# Shaping a minibinder for the NlpE C-terminal OB domain

How does a small helical protein grip a surface where aromatic rings sit among acidic side chains, many of them on loops? Rings generally favor close packing, while carboxylates need water or polar partners. That is the problem posed by this site on an NlpE C-terminal OB domain-containing protein from Pasteurella.

Target sequence: MKKTHLILPITIALSGCNIAQDNTAVQGLLTFGHEVSSFEPCGSEKGYWIVDPTDKLNNLYNEKVAKPSKPYTPVLAELVLKDLGKATEGFAEDYDSVVEAIEIKSVQSITGEISCRK

Starting binder, 67 residues: PSLEEVLESEEFKEMMRYLEEKGGTKIIKLFREYQSGQISEEQKEEFLEILLYLMEDIRKIKIRKLQ

In silico complex, binder last:
């Protein structure tokens, strides 16, 4: 009575490894102007200095800002960001961090129906 | 408020000191153009809106730093 026929196969459930992509987009208010390069994520109290070495984001901002516009009119942008860390000098120093736009998902005029979601 | 009222305010003077500390020159150039008397009433209104925005933006930045 010592032959245990119990073979306990440890079934290793192969959890599928999803490829983690670091391209989760963030929606926020984008503003460019003299002395201002600002991105404020929707529902956040934080504000970021934003850079795009290609200038594509600045060009899209100028194209998409609602017309007629006052200086510093924001647009709604959905961006994939890279956090470059807090700046140590200049205007960017007064922001919570510097972020780089590495992918632009959308840039839209703000209207009564297109705005930051709560 | 009028542009003249803003330019006399302590908040404007504080903003100008902040811009000098940060090395901002673009607003200083706009102020020189205004002082030259060669801007239209529409340009004065635009300048006023720029000043009001920057003074408010600086106030928001200061509030964030207190948290």
């Amino acid at each position: 009575m010592k032959k245990t026929h119990l073979i306990l196969p440890i079934t290793i459930a192969l959890s599928g490894c999803n490829i983690a992509q670091d391209n989760t987009a963030v929606q926020g208010l984008l503003t460019f102007g003299h002395e201002v390069s600002s991105f404020e994520p929707c529902g956040s109290e934080k504000g970021y200095w934003i850079v795009d070495p290609t200038d594509k984001l600045n060009n899209l901002y100028n194209e998409k800002v609602a017309k007629p516009s006052k200086p510093y009119t924001p647009v709604l942008a959905e961006l994939v960001l890279k956090d470059l860390g807090k700046a140590t000098e200049g205007f960017a120093e007064d922001y919570d961090s510097v972020v780089e736009a590495i992918e632009i998902k959308s840039v839209q005029s703000i209207t009564g129906e297109i705005s930051c979601r709560k | 408020p009028s542009l003249e009222e803003v330019l006399e305010s302590e908040e404007f003077k504080e903003m100008m000191r902040y811009l000098e500390e940060k090395g901002g020159t673009k607003i200083i150039k706009l102020f020189r153009e205004y002082q030259s008397g060669q801007i239209s009433e529409e340009q004065k209104e635009e300048f006023l809106e720029i000043l009001l925005y920057l003074m408010e933006d600086i106030r928001k930045i200061k509030i964030r730093k207190l948290q």

All structures and binding effects here are computed, not measured in a laboratory.

Initially, binder helix 2 meets target F91 and D94, helix 3 meets target H34 and E35, and helix 4 reaches from target K70, P71 and Y72 to D94. Each variant is compared with the parent sequence, meaning the best design so far.

Variant 1. Is there a binding penalty from Y53L+L54H? Prediction: yes, a penalty. Both original helix 4 residues rest against target Y72, and the variant cannot be placed reliably. Disturbed packing around that ring is plausible, but either swap could be responsible.

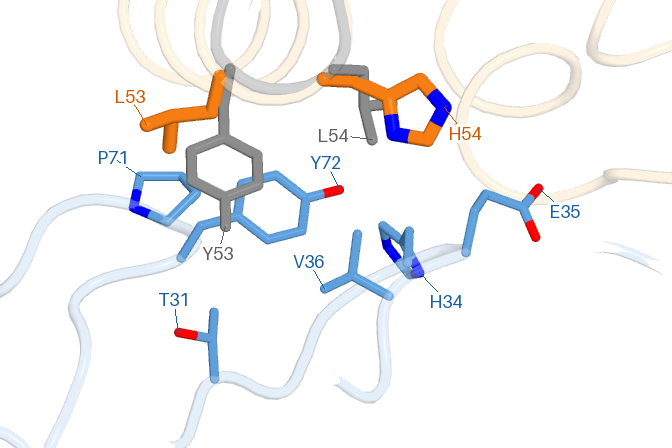
Y53L+L54H laid onto the parent's pose near target H34, E35, P71 and Y72, with old side chains gray, new ones orange and target residues blue. Throughout, dashed lines are the polar contacts of just the one model drawn; some don't hold up in repeat predictions, and the text doesn't count them.

Variant 2. Suppose we introduce S40T: what happens to binding? Prediction: it stays put. Neither side chain at this loop position steadily touches the target. Binder Y18 loses its packing against target D94 at no evident cost, and the parent sequence stays.

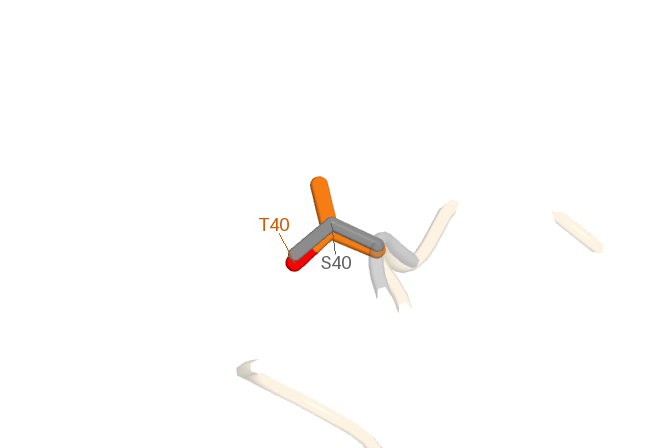
S40T, with no target residue near enough to draw.

Variant 3. Is binding up, down or flat after I27N+E46K? Prediction: down. Binder I27 lies against target H34 and E35, and binder E46 against target P71. Losing a hydrophobic side chain or reversing a charge might hurt, but the variant's placement is too uncertain to say.

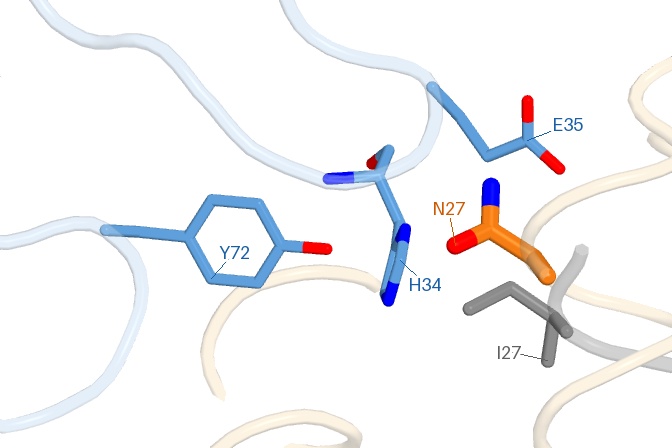
I27N laid onto the parent's pose near target H34, E35 and Y72.

Variant 4. What does I27M do to affinity? Prediction: it leaves it about unchanged. Methionine may preserve isoleucine's hydrophobic contact with target H34 and E35, although no dependable structure confirms this. The swap is not kept.

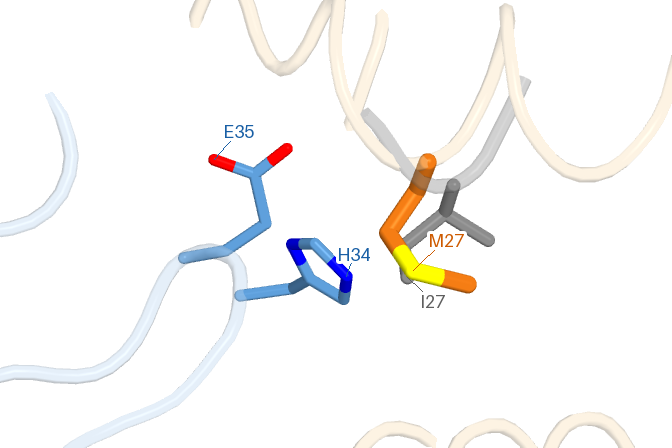
I27M beside target H34 and E35.

Variant 5. Does G24W+L54T bind more tightly than the parent sequence? Prediction: no, binding is weaker. Binder G24, in a loop, only grazes target E35 and F91. Tryptophan could crowd that space, and threonine could cover target Y72 less well than leucine, but the new arrangement is unresolved.

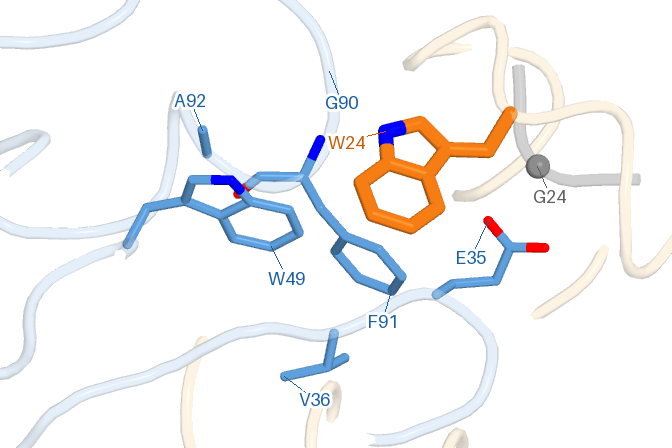
G24W near target E35, W49, G90 and F91.

Variant 6. What happens if we go with E46K+L54D? Prediction: binding gets weaker. The original helix 4 residues touch target P71 and Y72, respectively. Burying aspartate beside a ring may be costly, though the geometry is uncertain and E46K could share the blame.

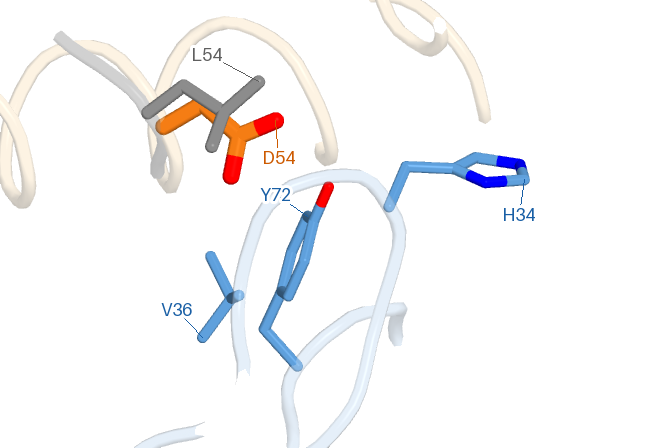
L54D laid onto the parent's pose near target H34, V36 and Y72.

Variant 7. Does Y18K carry a binding penalty? Prediction: yes, it does. On helix 2, tyrosine contacts target F91 and D94 and hydrogen-bonds to the latter. This parent may depend on that dual role; the lysine variant has no trustworthy bound structure.

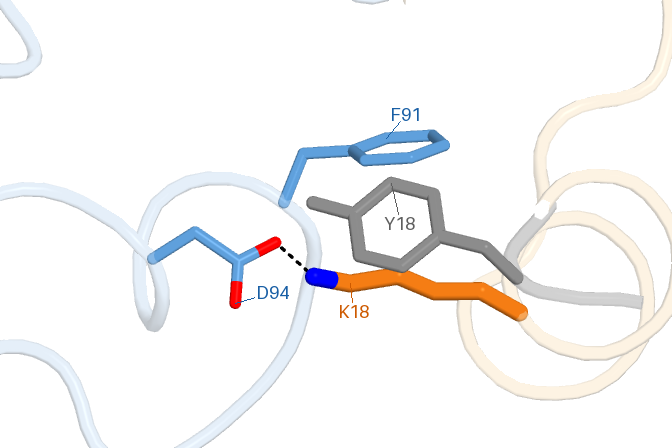
Y18K beside target F91 and D94.

Variant 8. If we introduce K26H+K65N, how does binding respond? Prediction: it holds about steady. Binder H26 keeps the backbone hydrogen bond to target E35, adding packing there and a hydrogen bond to target H34. Meanwhile, target D94 loses its salt bridge with binder K65 and its packing with binder Y18. Gains and losses may cancel, and neither swap is kept.

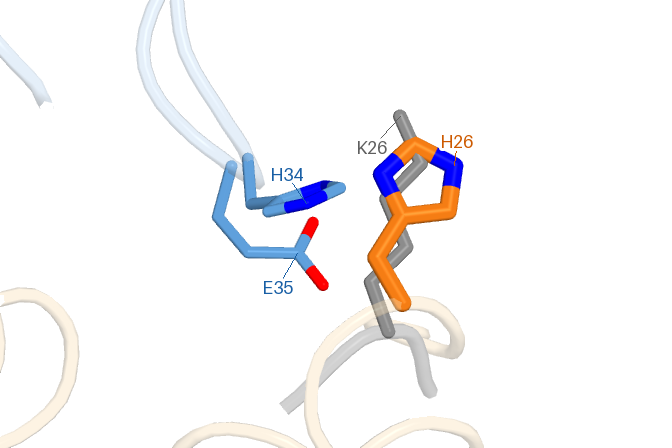
K26H beside target H34 and E35.

Variant 9. Up, down or flat with K26H alone? Prediction: flat. Like lysine, histidine leans on target H34 and bonds through its backbone to target E35, while binder I27 slips off E35. The parent sequence stands.

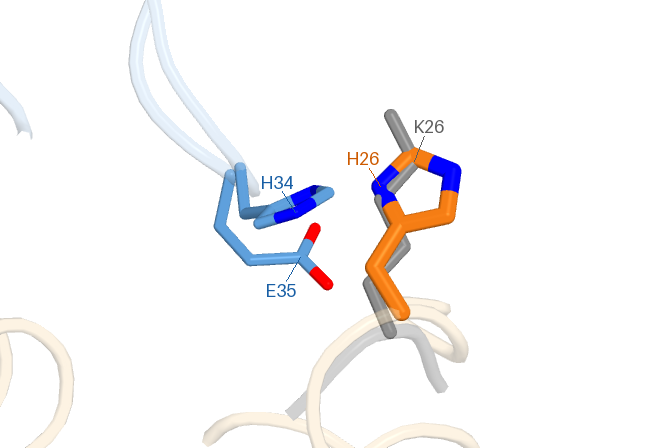
The single swap K26H near target H34 and E35.

Variant 10. How does Y18R affect affinity? Prediction: it changes little. Arginine trades tyrosine's packing and hydrogen bond for a salt bridge to target D94, and binder K26 loses its backbone bond to target E35. The exchange looks roughly even and is not adopted.

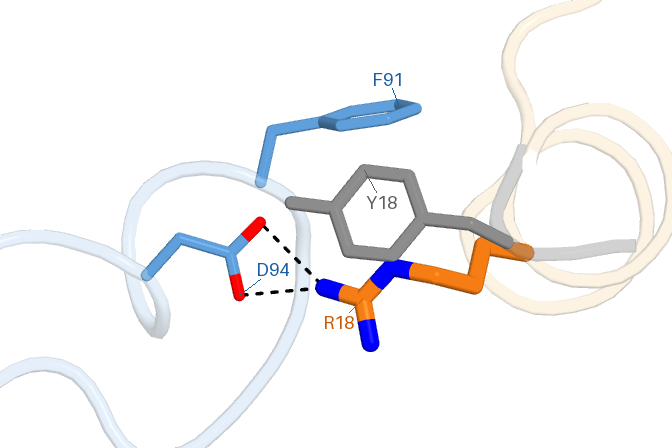
Y18R beside target F91 and D94.

Variant 11. Is Q38K+L54H a tighter binder than the parent sequence? Prediction: yes, it is tighter. Where leucine simply touches target Y72, histidine also hydrogen-bonds to it and to the backbone of target H34, and contacts target E35. Target D94 loses its binder Y18 packing and K65 salt bridge. Loop position 38 makes no lasting contact, so H54 is the likelier contributor, which would implicate Y53L in variant 1. Neither swap is isolated, and both carry forward.

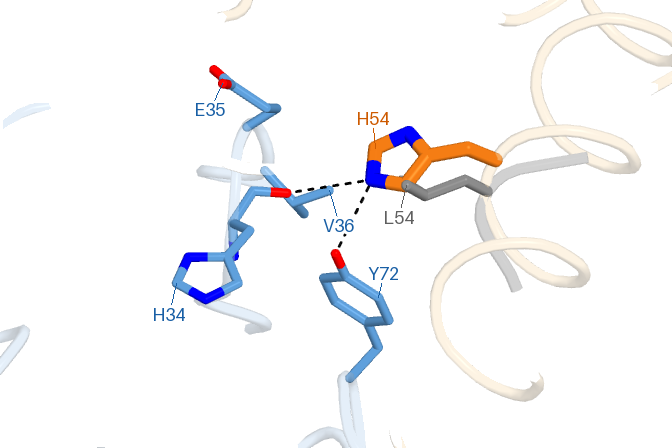
L54H among target H34, E35, V36 and Y72.

Variant 12. What becomes of binding with M15F+I61R? Prediction: it improves. On helix 4, arginine retains the packing against target D94 and adds a salt bridge. Binder position 15 has no stable contact before or after, while binder I27 gains contact with target H34. Charge pairing is a plausible cause, though F15 may contribute. Both swaps are kept.

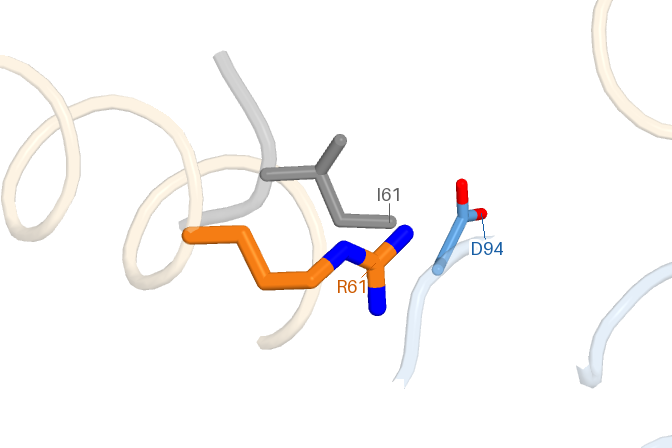
I61R beside target D94.

Variant 13. Any binding penalty from K26E? Prediction: none; it is a bonus. Glutamate preserves this helix 3 position's contacts and adds a hydrogen bond to target H34, despite the like charge of target E35 nearby. Histidine also bonds to H34 in variant 8 without a net gain, so that bond may be only part of the explanation. E26 joins the parent sequence.

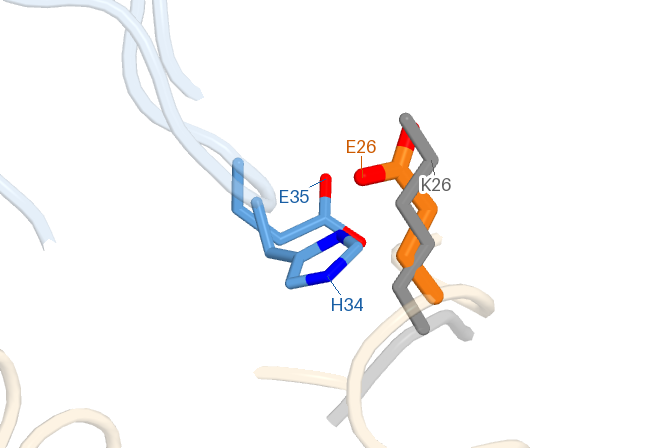
K26E beside target H34 and E35.

Variant 14. Say we introduce L30Y+Y53L: what does binding do? Prediction: it decreases sharply. Binder position 30 loses contact with target H34. At position 53, leucine still reaches target Y72 but, unlike tyrosine, misses target V36. Packing appears to suffer on helices 3 and 4 at once.

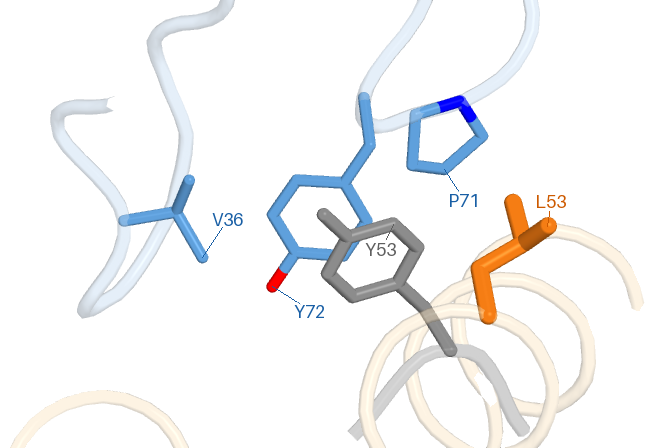
Y53L near target V36, P71 and Y72.

Variant 15. Does F47Y+Y53L send binding up, send it down or leave it flat? Prediction: far down. Binder F47 has no persistent target contact, whereas Y53 spans target V36 and Y72. Suspicion falls on Y53L again, although there is no reliable structure to inspect.

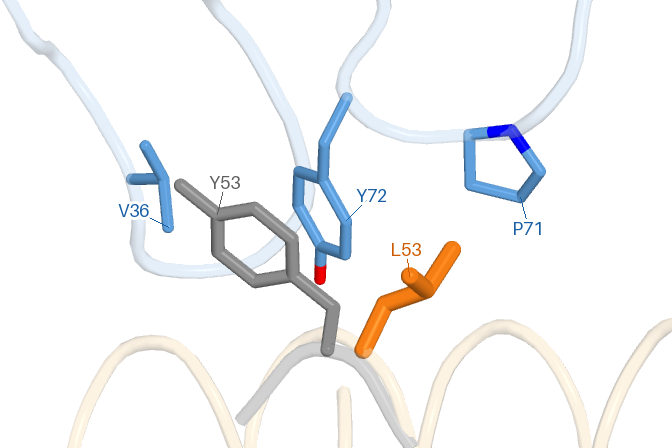
Y53L with target V36, P71 and Y72.

Variant 16. What does L52R+Y53L do to affinity? Prediction: it lowers it greatly. Neither residue at binder position 52 engages the target steadily, and L53 again keeps target Y72 but loses V36. Leucine seems too short to bridge them.

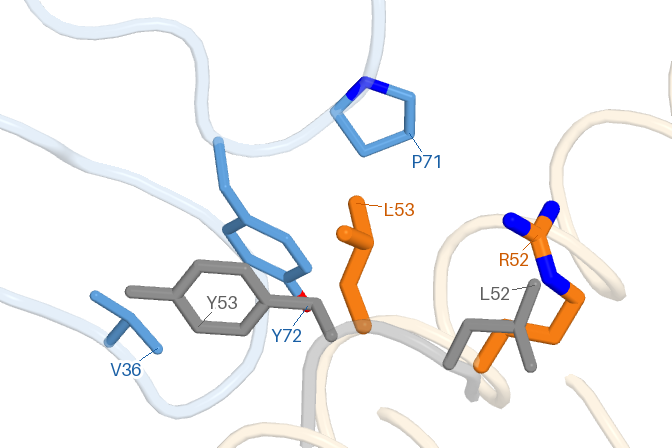
L52R+Y53L near target V36, P71 and Y72.

Variant 17. Does L30Y alone bind more tightly than the parent sequence? Prediction: no, more weakly. Leucine's contact with target H34 disappears, perhaps because the larger ring fits poorly. The loss is smaller than in variant 14, suggesting that Y53L adds its own cost there.

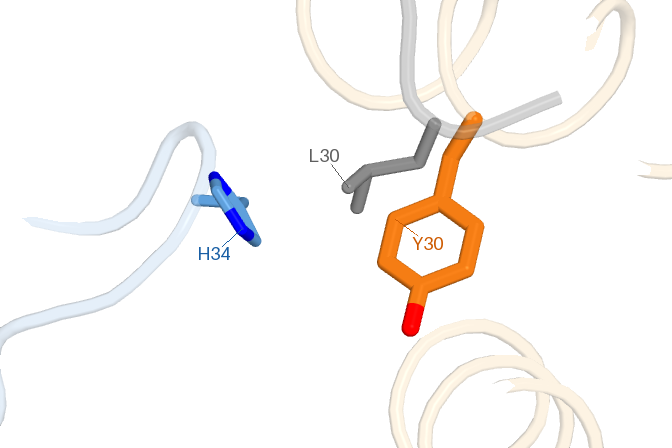
L30Y beside target H34.

Variant 18. What happens if we choose Y18R+H54L? Prediction: binding weakens. Leucine keeps the packing on target E35 and Y72 but forfeits histidine's hydrogen bonds, and R18 loses tyrosine's hold on target F91 and D94. Binder R61 moves its salt bridge from target D94 to E40 and touches Y95; binder I58 gains target F91, while binder E46 leaves target P71. The result fits a role for H54 without isolating it.

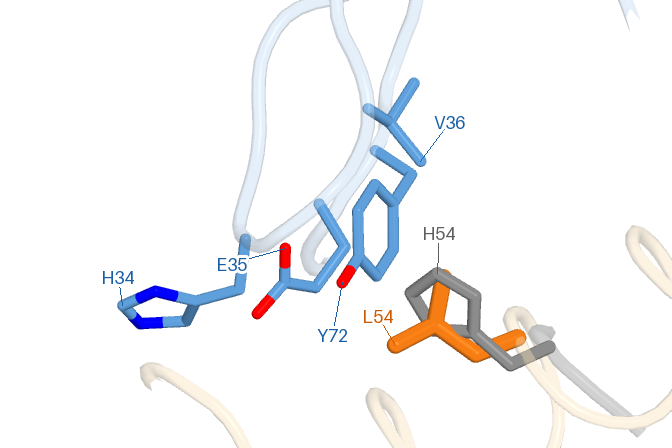
H54L among target H34, E35, V36 and Y72.

Variant 19. Is there a binding penalty from Y18K in the current parent sequence? Prediction: no, a bonus. Lysine still contacts target F91 and replaces the hydrogen bond to target D94 with a salt bridge. Binder K22 and R61 give up their bridges to D94, with R61 now bonding to its backbone, and binder F15 reaches target F91. Less favorably, binder D57 approaches D94, and binder E26 stops packing against target E35. The same swap loses in variant 7, so its value appears to depend on the intervening changes, perhaps F15. It is kept.

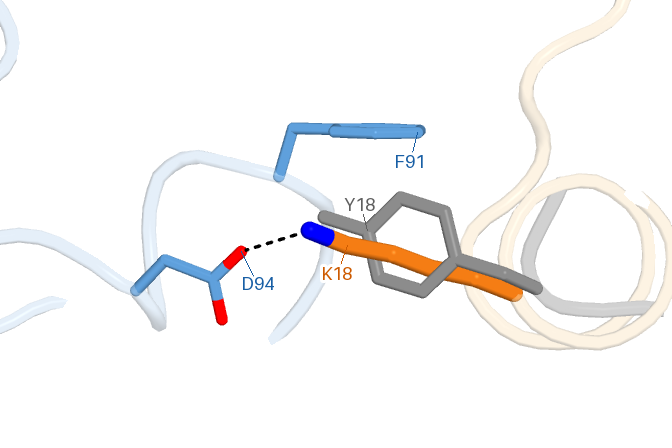
Y18K near target F91 and D94.

The best design carries M15F+Y18K+K26E+Q38K+L54H+I61R. It is predicted to bind far better than the start, with a confidently modelled interface.

Final sequence: PSLEEVLESEEFKEFMRKLEEKGGTEIIKLFREYQSGKISEEQKEEFLEILLYHMEDIRKRKIRKLQ

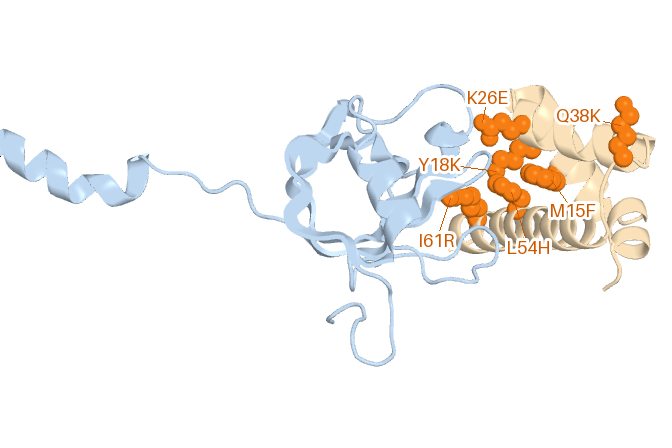
The final complex, with the target pale blue, the binder pale orange and side chains that differ from the start as orange spheres.

What does this target want? Around target Y72, the predictions favor tyrosine at binder position 53, reaching target V36, and a hydrogen-bonding histidine at 54. Binder E46, E49 and I50 cover the neighboring target P71. At target H34, they favor glutamate at binder position 26, supported by hydrophobic I27 and L30.

Target F91 is best served in these models by nonpolar surface from binder F15, L19 and the stems of K18 and K22. The nearby acids take basic partners: binder K22 for target E93, K18 and R61 for D94, and R64 for D96.

The predictions argue against leucine at binder position 53 and tyrosine at 30. They also disfavor E46K, I27N, G24W, L54T and L54D, less certainly because these appear only in paired swaps. Lysine at 18 is favored only in the later background, so a swap is best judged together with its neighbors.